# A nanobody on the helical face of a DUF4259 protein

The surface we are looking at belongs to a DUF4259 domain-containing protein from Corynebacterium. It is mostly helical: an alanine-rich stretch lies beside a helix bearing several acidic side chains, with two tryptophans and the N-terminus close by.

Here is the target: MVAWLARRSGNAVELSRAFVELGLEELGGNYTDTELPQGDAFLIAAALAAVAAQAKKNKGTVNLAEWGERGEVALGRDVPRLTQLATAMKYFALAPEDHRVSQRWDEDTLTALADEAESLRGELD

And here is the starting nanobody: QLQLVESGGGLVQAGGSMRLSCAASRNFHPLWEGWHRQAPGKQRELVAKIWYIHTNYADSVKGRFTISRDNTKNTVYLQMNSLKVEDTAVYYCAARAFPDFRKYWGQGTQVTVSS

Predicted structure:
Amino acid sequence: MVAWLARRSGNAVELSRAFVELGLEELGGNYTDTELPQGDAFLIAAALAAVAAQAKKNKGTVNLAEWGERGEVALGRDVPRLTQLATAMKYFALAPEDHRVSQRWDEDTLTALADEAESLRGELD
Amino acid sequence: QLQLVESGGGLVQAGGSMRLSCAASRNFHPLWEGWHRQAPGKQRELVAKIWYIHTNYADSVKGRFTISRDNTKNTVYLQMNSLKVEDTAVYYCAARAFPDFRKYWGQGTQVTVSS
């Protein structure tokens, strides 16, 4: 995900394009049980939610330095996709055990991710 | 690539205090940051975790150890007070971070508490 954004540094990026290219669009908001080529679908959605939340705080821009790359992108506003991400974060916070990642991670890490998911939900509306 | 570097370890008398630091090589977005320790012949164990305004501590260190973060320096601290011989271990800082949720480990710093 972040490398894809870095290749677009200095440009505007549509969240809908990110959803398609990351494989999230075809999942229709159901991220609990899918392993995509680039990783667990929920974890990809959570990372994108965190990037989108940064953009929202920074008047639509993302500083890629915090994500391990160089440059900056403008992330276009996309209320339906932000709502899908917020809904996915809410569901994880309510039911982390329904997600594939609950089989891989210890309880403390799942708790931290649930807390982050609730915070991201609030930031994204 | 993100690197975590510990400092501040060494020799201290029982009852004393010591502050460990963990500096990140760049800005990053942690899910959590923390400290683990490994005493000789024992498994590595969690000492303290921090995320947002929340902290979690191992029962053996509650009330004696404090984890904190300085966002301006990308540094996490472990303040260790009322040290005991049982606290003797190699202390590792660790983080799990966005976007790939990998766990990163420092190389460790020795803390030795003498009686």
């Amino acid at each position: 995900m972040v490398a894809w954004l870095a290749r677009r540094s200095g440009n505007a990026v549509e969240l809908s394009r990110a959803f398609v290219e990351l494989g999230l669009e075809e999942l229709g908001g159901n991220y609990t049980d899918t392993e995509l080529p680039q990783g667990d679908a929920f974890l990809i959605a959570a990372a994108l939610a965190a990037v989108a939340a940064q953009a929202k705080k920074n008047k639509g821009t993302v500083n890629l330095a915090e994500w391990g790359e160089r440059g900056e992108v403008a992330l276009g506003r996309d209320v339906p996709r932000l709502t899908q991400l917020a809904t996915a974060m809410k569901y994880f916070a309510l039911a982390p055990e329904d997600h594939r990642v609950s089989q891989r991670w210890d309880e403390d890490t799942l708790t931290a991710l649930a807390d982050e998911a609730e915070s991201l939900r609030g930031e994204l509306d | 690539q993100l690197q975590l570097v510990e400092s501040g370890g060494g020799l201290v008398q029982a009852g004393g205090s010591m502050r460990l630091s963990c500096a990140a090589s760049r800005n990053f977005h942690p899910l959590w940051e923390g400290w683990h320790r490994q005493a000789p012949g024992k498994q590595r164990e969690l000492v303290a975790k921090i995320w947002y305004i929340h902290t979690n501590y191992a029962d053996s260190v509650k009330g004696r150890f404090t984890i904190s973060r300085d966002n301006t320096k990308n540094t996490v601290y472990l303040q260790m007070n009322s040290l005991k011989v049982e606290d003797t271990a190699v202390y590792y800082c660790a983080a799990r971070a966005f976007p790939d949720f990998r766990k990163y480990w420092g190389q460790g710093t020795q803390v030795t508490v003498s009686s």

We number each chain sequentially, without an antibody scheme. Every structure and binding effect here comes from computation, not measurement. Each mutant is built on the best design so far, the baseline, and compared with it.

## CDR3 and the target's N-terminus

In comparison to the baseline, the binder carrying P99S shows a large predicted loss of affinity. The CDR3 proline rests against target V2, and with serine the binder cannot be placed reliably.

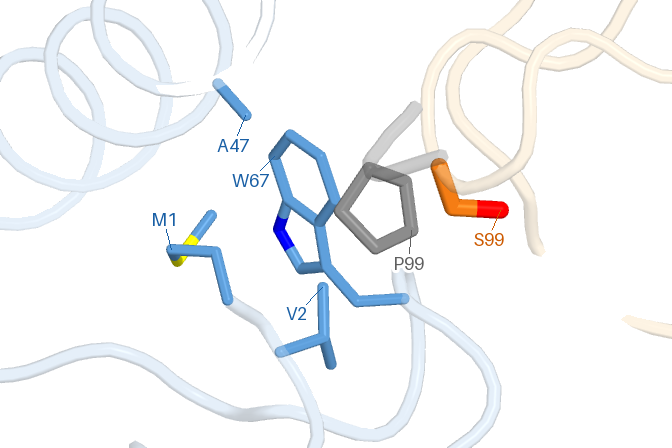
P99S, with the old side chain gray, the new one orange, and target M1, V2, A47 and W67 blue. Here and below, any dashes link polar atoms that lie close in one sampled model; the description keeps to bonds found in a majority of the models.

One would expect the P99V mutant to bind far more weakly than the baseline. Valine is nonpolar and near proline's size, yet no dependable pose emerges, so a greasy neighbour for target V2 seems insufficient.

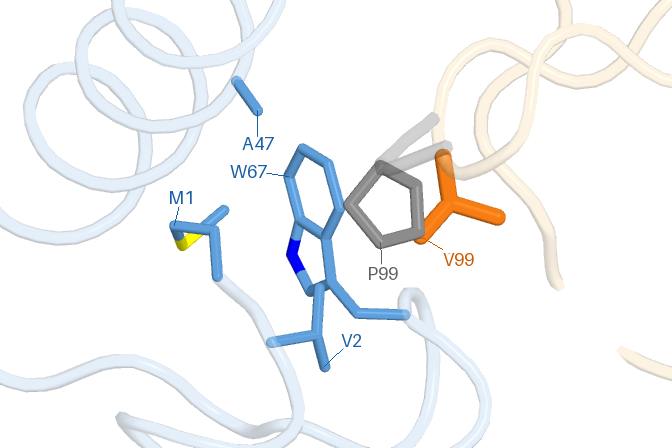
P99V beside target M1, V2, A47 and W67.

It would seem that P99F leaves predicted affinity much lower. An aromatic ring replaces the proline at target V2, and the pose becomes uncertain. Proline restricts the backbone, so it may be shaping the loop as well as touching the target. We keep it.

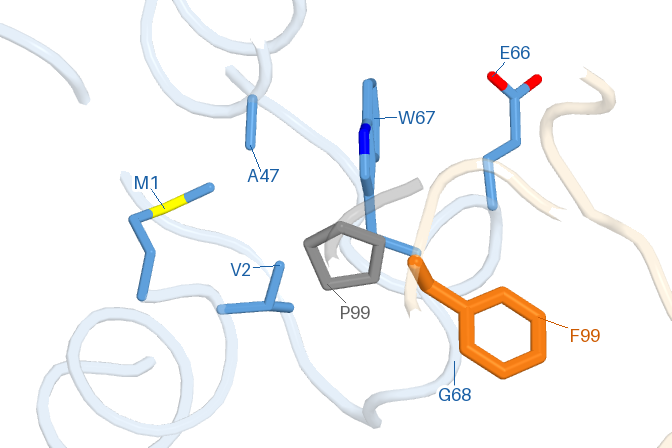
P99F with target V2, A47, E66 and W67.

## CDR2 and its neighbouring loops

The status of N56Y is diminished predicted affinity. The CDR2 asparagine only grazes target D108, and tyrosine finds no lasting partner, although binder H29 gains a hydrogen bond to target E66. The ring may be a poor fit here.

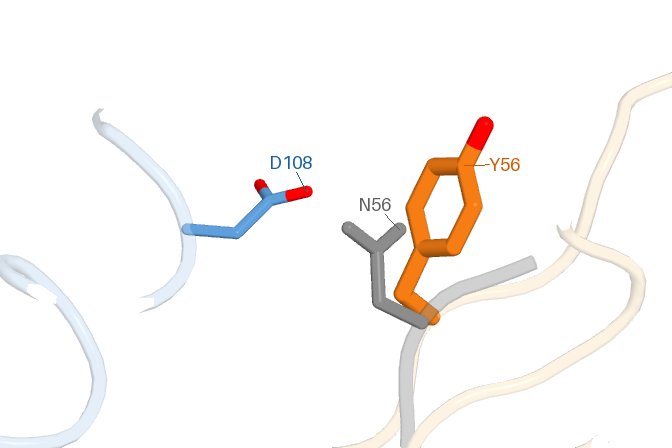
N56Y near target D108.

Per the model, I53L probably boosts affinity. Neither side chain at this CDR2 position keeps contact with the target, but binder N56 gains a hydrogen bond to target D108. The effect may be indirect, with leucine's different branching letting the loop settle. I53L joins the baseline.

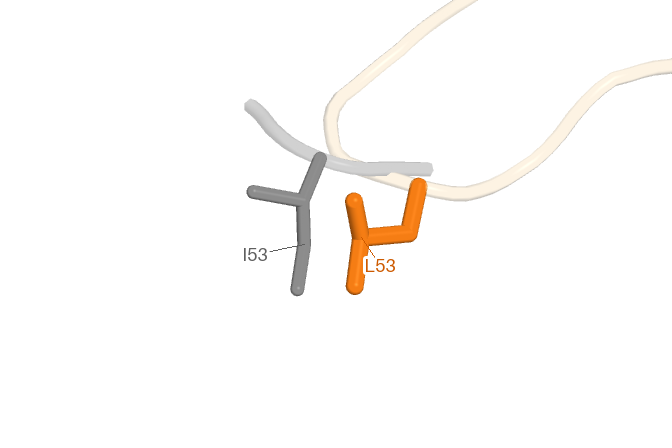
I53L, with no target residue near enough to draw.

The L31M mutant's modelled grip is far looser than before. In CDR1, leucine nestles against target A112 and L113, whereas methionine gives no convincing pose. A branched side chain may fill this spot better than a long, flexible one.

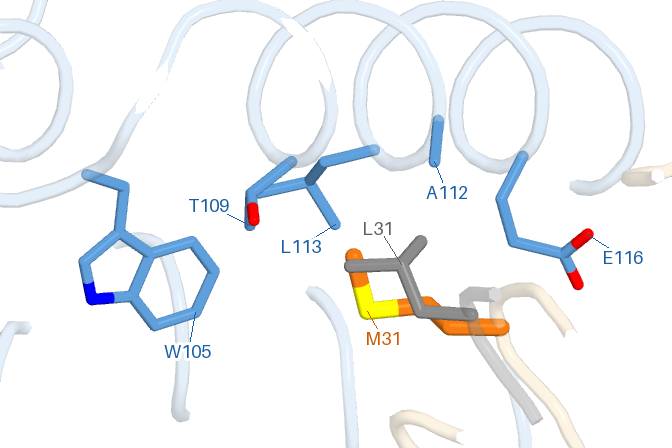
L31M among target W105, A112, L113 and E116.

Against the baseline, the binder carrying Y52L/F101L shows a steep drop in predicted affinity. CDR2's Y52 lies along target D115, E116 and S119, hydrogen bonding to E116, while CDR3's F101 meets target L43 and W105. With both rings gone the placement is uncertain, and we cannot apportion the blame.

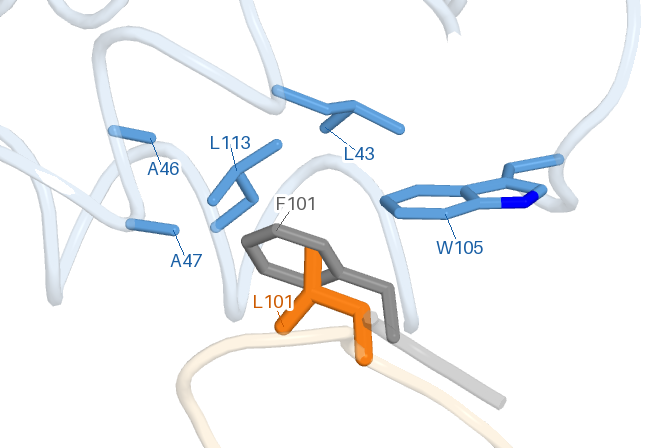
F101L, with the mutant laid onto the earlier design's pose, near target L43, W105 and L113.

We would expect R96S to make binding much weaker. This CDR3 arginine leans on target W105, and the serine mutant has no trustworthy pose. Serine is presumably too short to cover the ring.

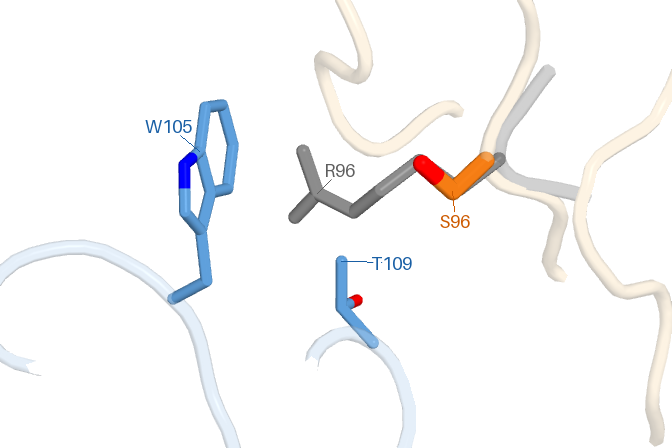
R96S beside target W105 and T109.

W51G appears to leave computed affinity far lower. The CDR2 tryptophan touches target T111 and A112 and hydrogen bonds to D115. Glycine keeps none of this, and a new contact between binder L53 and target D115 does not compensate. Glycine may also make the loop too flexible.

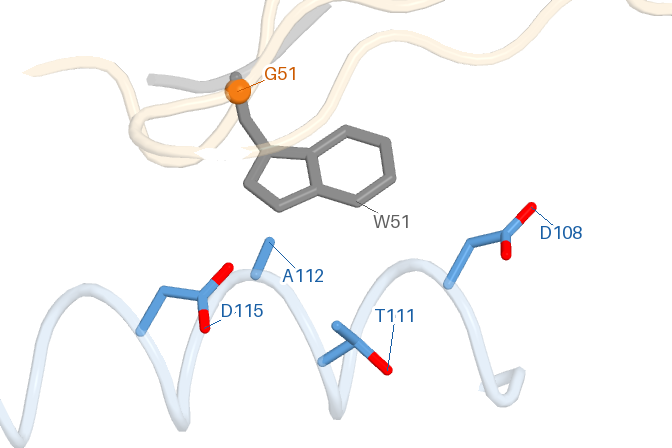
W51G with target D108, T111, A112 and D115.

For H29T, the verdict is sharply diminished predicted affinity. The CDR1 histidine sits against target W67, and with threonine the binder's position is unresolved. A flat ring plausibly suits that tryptophan better. The baseline still carries only I53L.

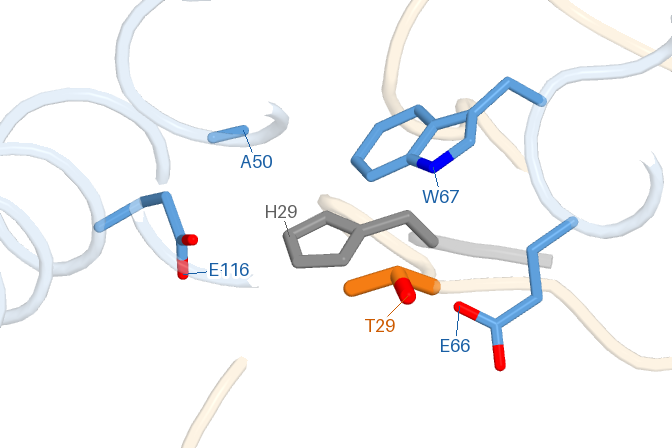
H29T, laid onto the earlier design's pose, near target A50, E66, W67 and E116.

## The acidic helix and the nonpolar patch

According to the model, Y52R probably raises affinity. Like tyrosine, arginine contacts target D115, but it turns the hydrogen bond with E116 into a salt bridge and also hydrogen bonds to S119. Positive charge seems to suit this acidic helix, and we carry Y52R forward.

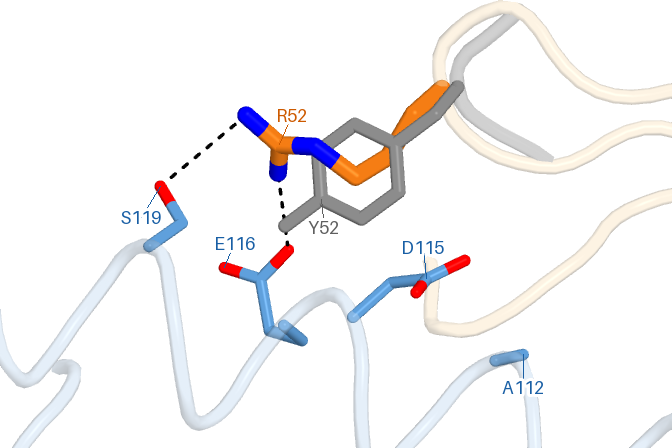
Y52R facing target A112, D115, E116 and S119.

The P99W mutant's predicted hold is much looser than the baseline's. Proline here touches both target V2 and W67, while tryptophan yields no reliable pose. Small and large replacements fare alike, which again suggests that proline's geometry matters.

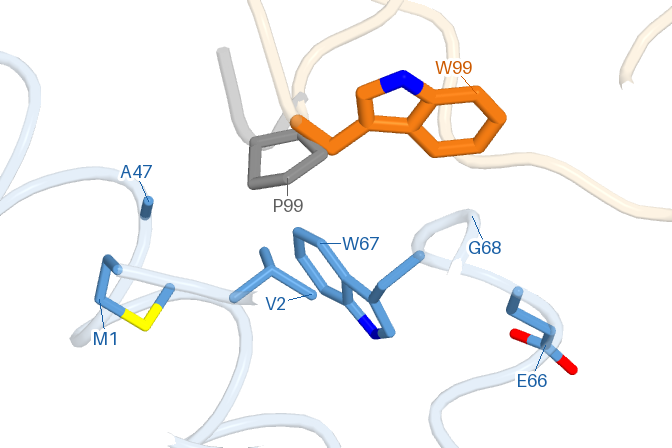
P99W with target V2, A47, E66 and W67.

Compared with the baseline, the binder carrying N56D shows a loss of computed affinity. Asparagine's hydrogen bond to target D108 gives way to two neighbouring negative charges, which probably repel. Binder R26 also loses its hydrogen bond to the backbone of target E66, and new contacts with target G68, T109 and S119 do not make up the difference.

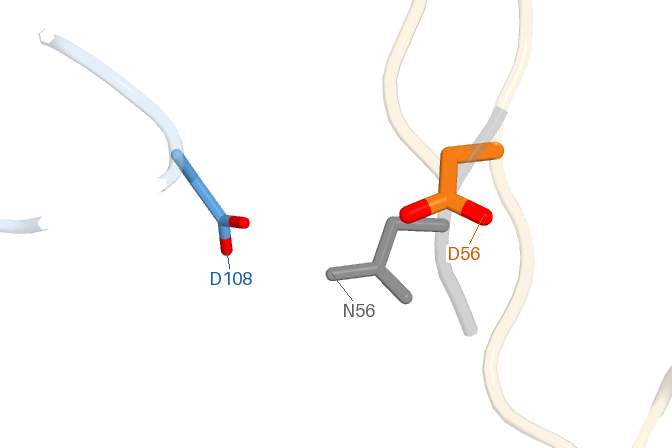
N56D next to target D108.

One would expect the F101V mutant to bind far less tightly. Phenylalanine spans target L43 and W105, and with valine no clear pose is found. This time position 101 changes alone, and we can infer that the patch needs the ring's reach.

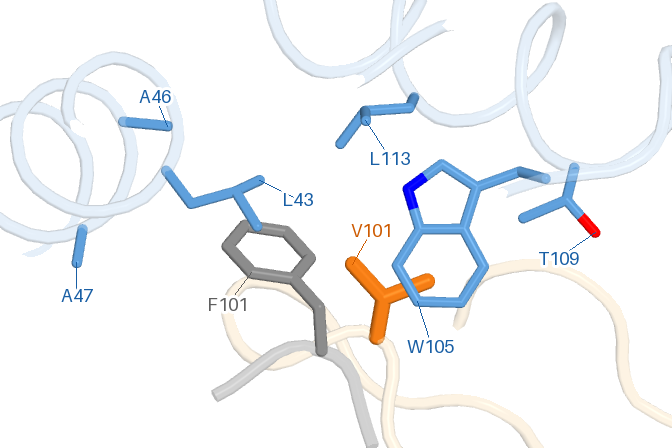
F101V among target L43, A46, A47 and W105.

## From target W105 to D115

It would seem that W51S leaves predicted affinity higher. Serine keeps the contact with target A112 but gives up tryptophan's contacts with T111 and D115. Its neighbours adjust: binder L31 now meets target W105, and binder L53 meets target D115. Binder R52 trades its hydrogen bond to target S119 for simple packing, while binder K49 and N56 let go of target D108.

That mixed exchange does not fully explain the gain. Perhaps serine makes room while keeping a contact and some backbone restraint, both of which glycine lacks. W51S enters the baseline.

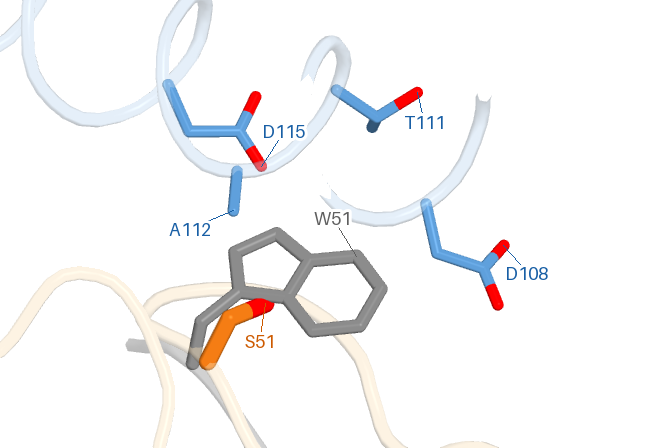
W51S with target D108, T111, A112 and D115.

The standing of R96L is greatly reduced predicted affinity. Leucine loses arginine's contact with target W105 and merely brushes T109. Binder L31 also leaves target W105, and binder P99 exchanges target V2 for A47. Nonpolar character alone is apparently not enough at position 96.

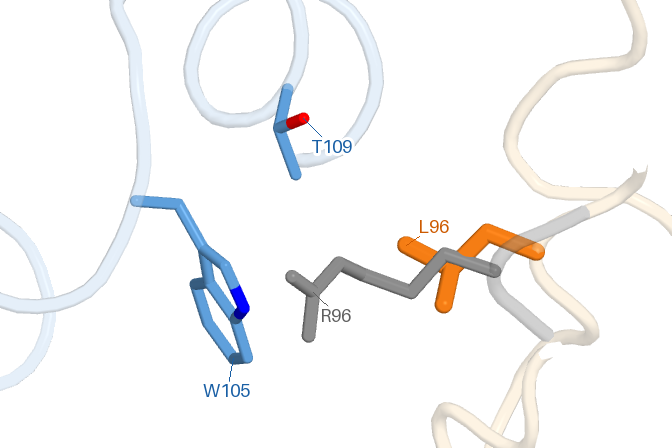
R96L beside target W105 and T109.

Per the model, H54R/R96H probably improves affinity. In CDR2, R54 keeps histidine's contact with target T111 and replaces its hydrogen bond to D115 with a salt bridge. In CDR3, H96 lies against target W105 as arginine does, perhaps because both offer a flat group that serine and leucine lack. The salt bridge is a tempting explanation, but neither mutation is tested alone. Both go forward.

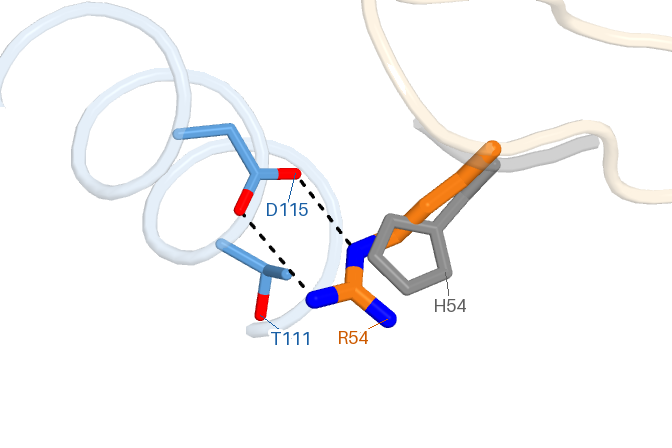
H54R facing target T111 and D115.

The W32Y mutant's computed grip is far looser than before. Tyrosine still touches target T109 but loses the hydrogen bond that the CDR1 tryptophan makes to it, and binder R26's new contact with target G68 is no substitute. The indole NH probably sits where a tyrosine hydroxyl cannot, and W32 stays.

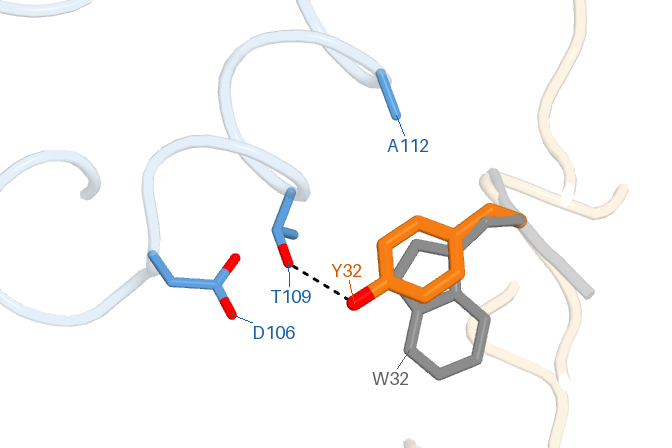
W32Y near target D106, T109 and A112.

## The whole interface

The best design of the series carries W51S/Y52R/I53L/H54R/R96H and is predicted to bind far better than the start.

Its sequence is: QLQLVESGGGLVQAGGSMRLSCAASRNFHPLWEGWHRQAPGKQRELVAKISRLRTNYADSVKGRFTISRDNTKNTVYLQMNSLKVEDTAVYYCAAHAFPDFRKYWGQGTQVTVSS

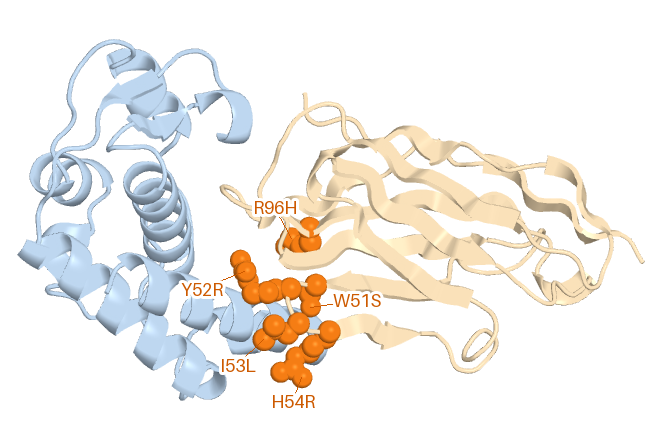
The final complex, with the target pale blue, the binder pale orange, and side chains that differ from the start as orange spheres.

So what does this target want? Over its nonpolar surface, the predictions favor particular shapes. In CDR3, that means P99 against target V2 and W67, F101 against target L43 and W105, and histidine or arginine at 96, also against W105. Binder F98 covers target A46, A50 and E116, though no mutant tests it. In CDR1, they favor H29 on target W67, L31 on target W105, A112 and L113, and W32 hydrogen bonding to target T109.

Along the acidic helix, they favor a positive CDR2, with R52 paired to target E116 and, less certainly, R54 to target D115, supported by serine at 51 and leucine at 53. They argue against glycine at 51, aspartate or tyrosine at 56, replacing the proline at 99, and trading the flat side chains at 29, 96 and 101 for small or aliphatic ones.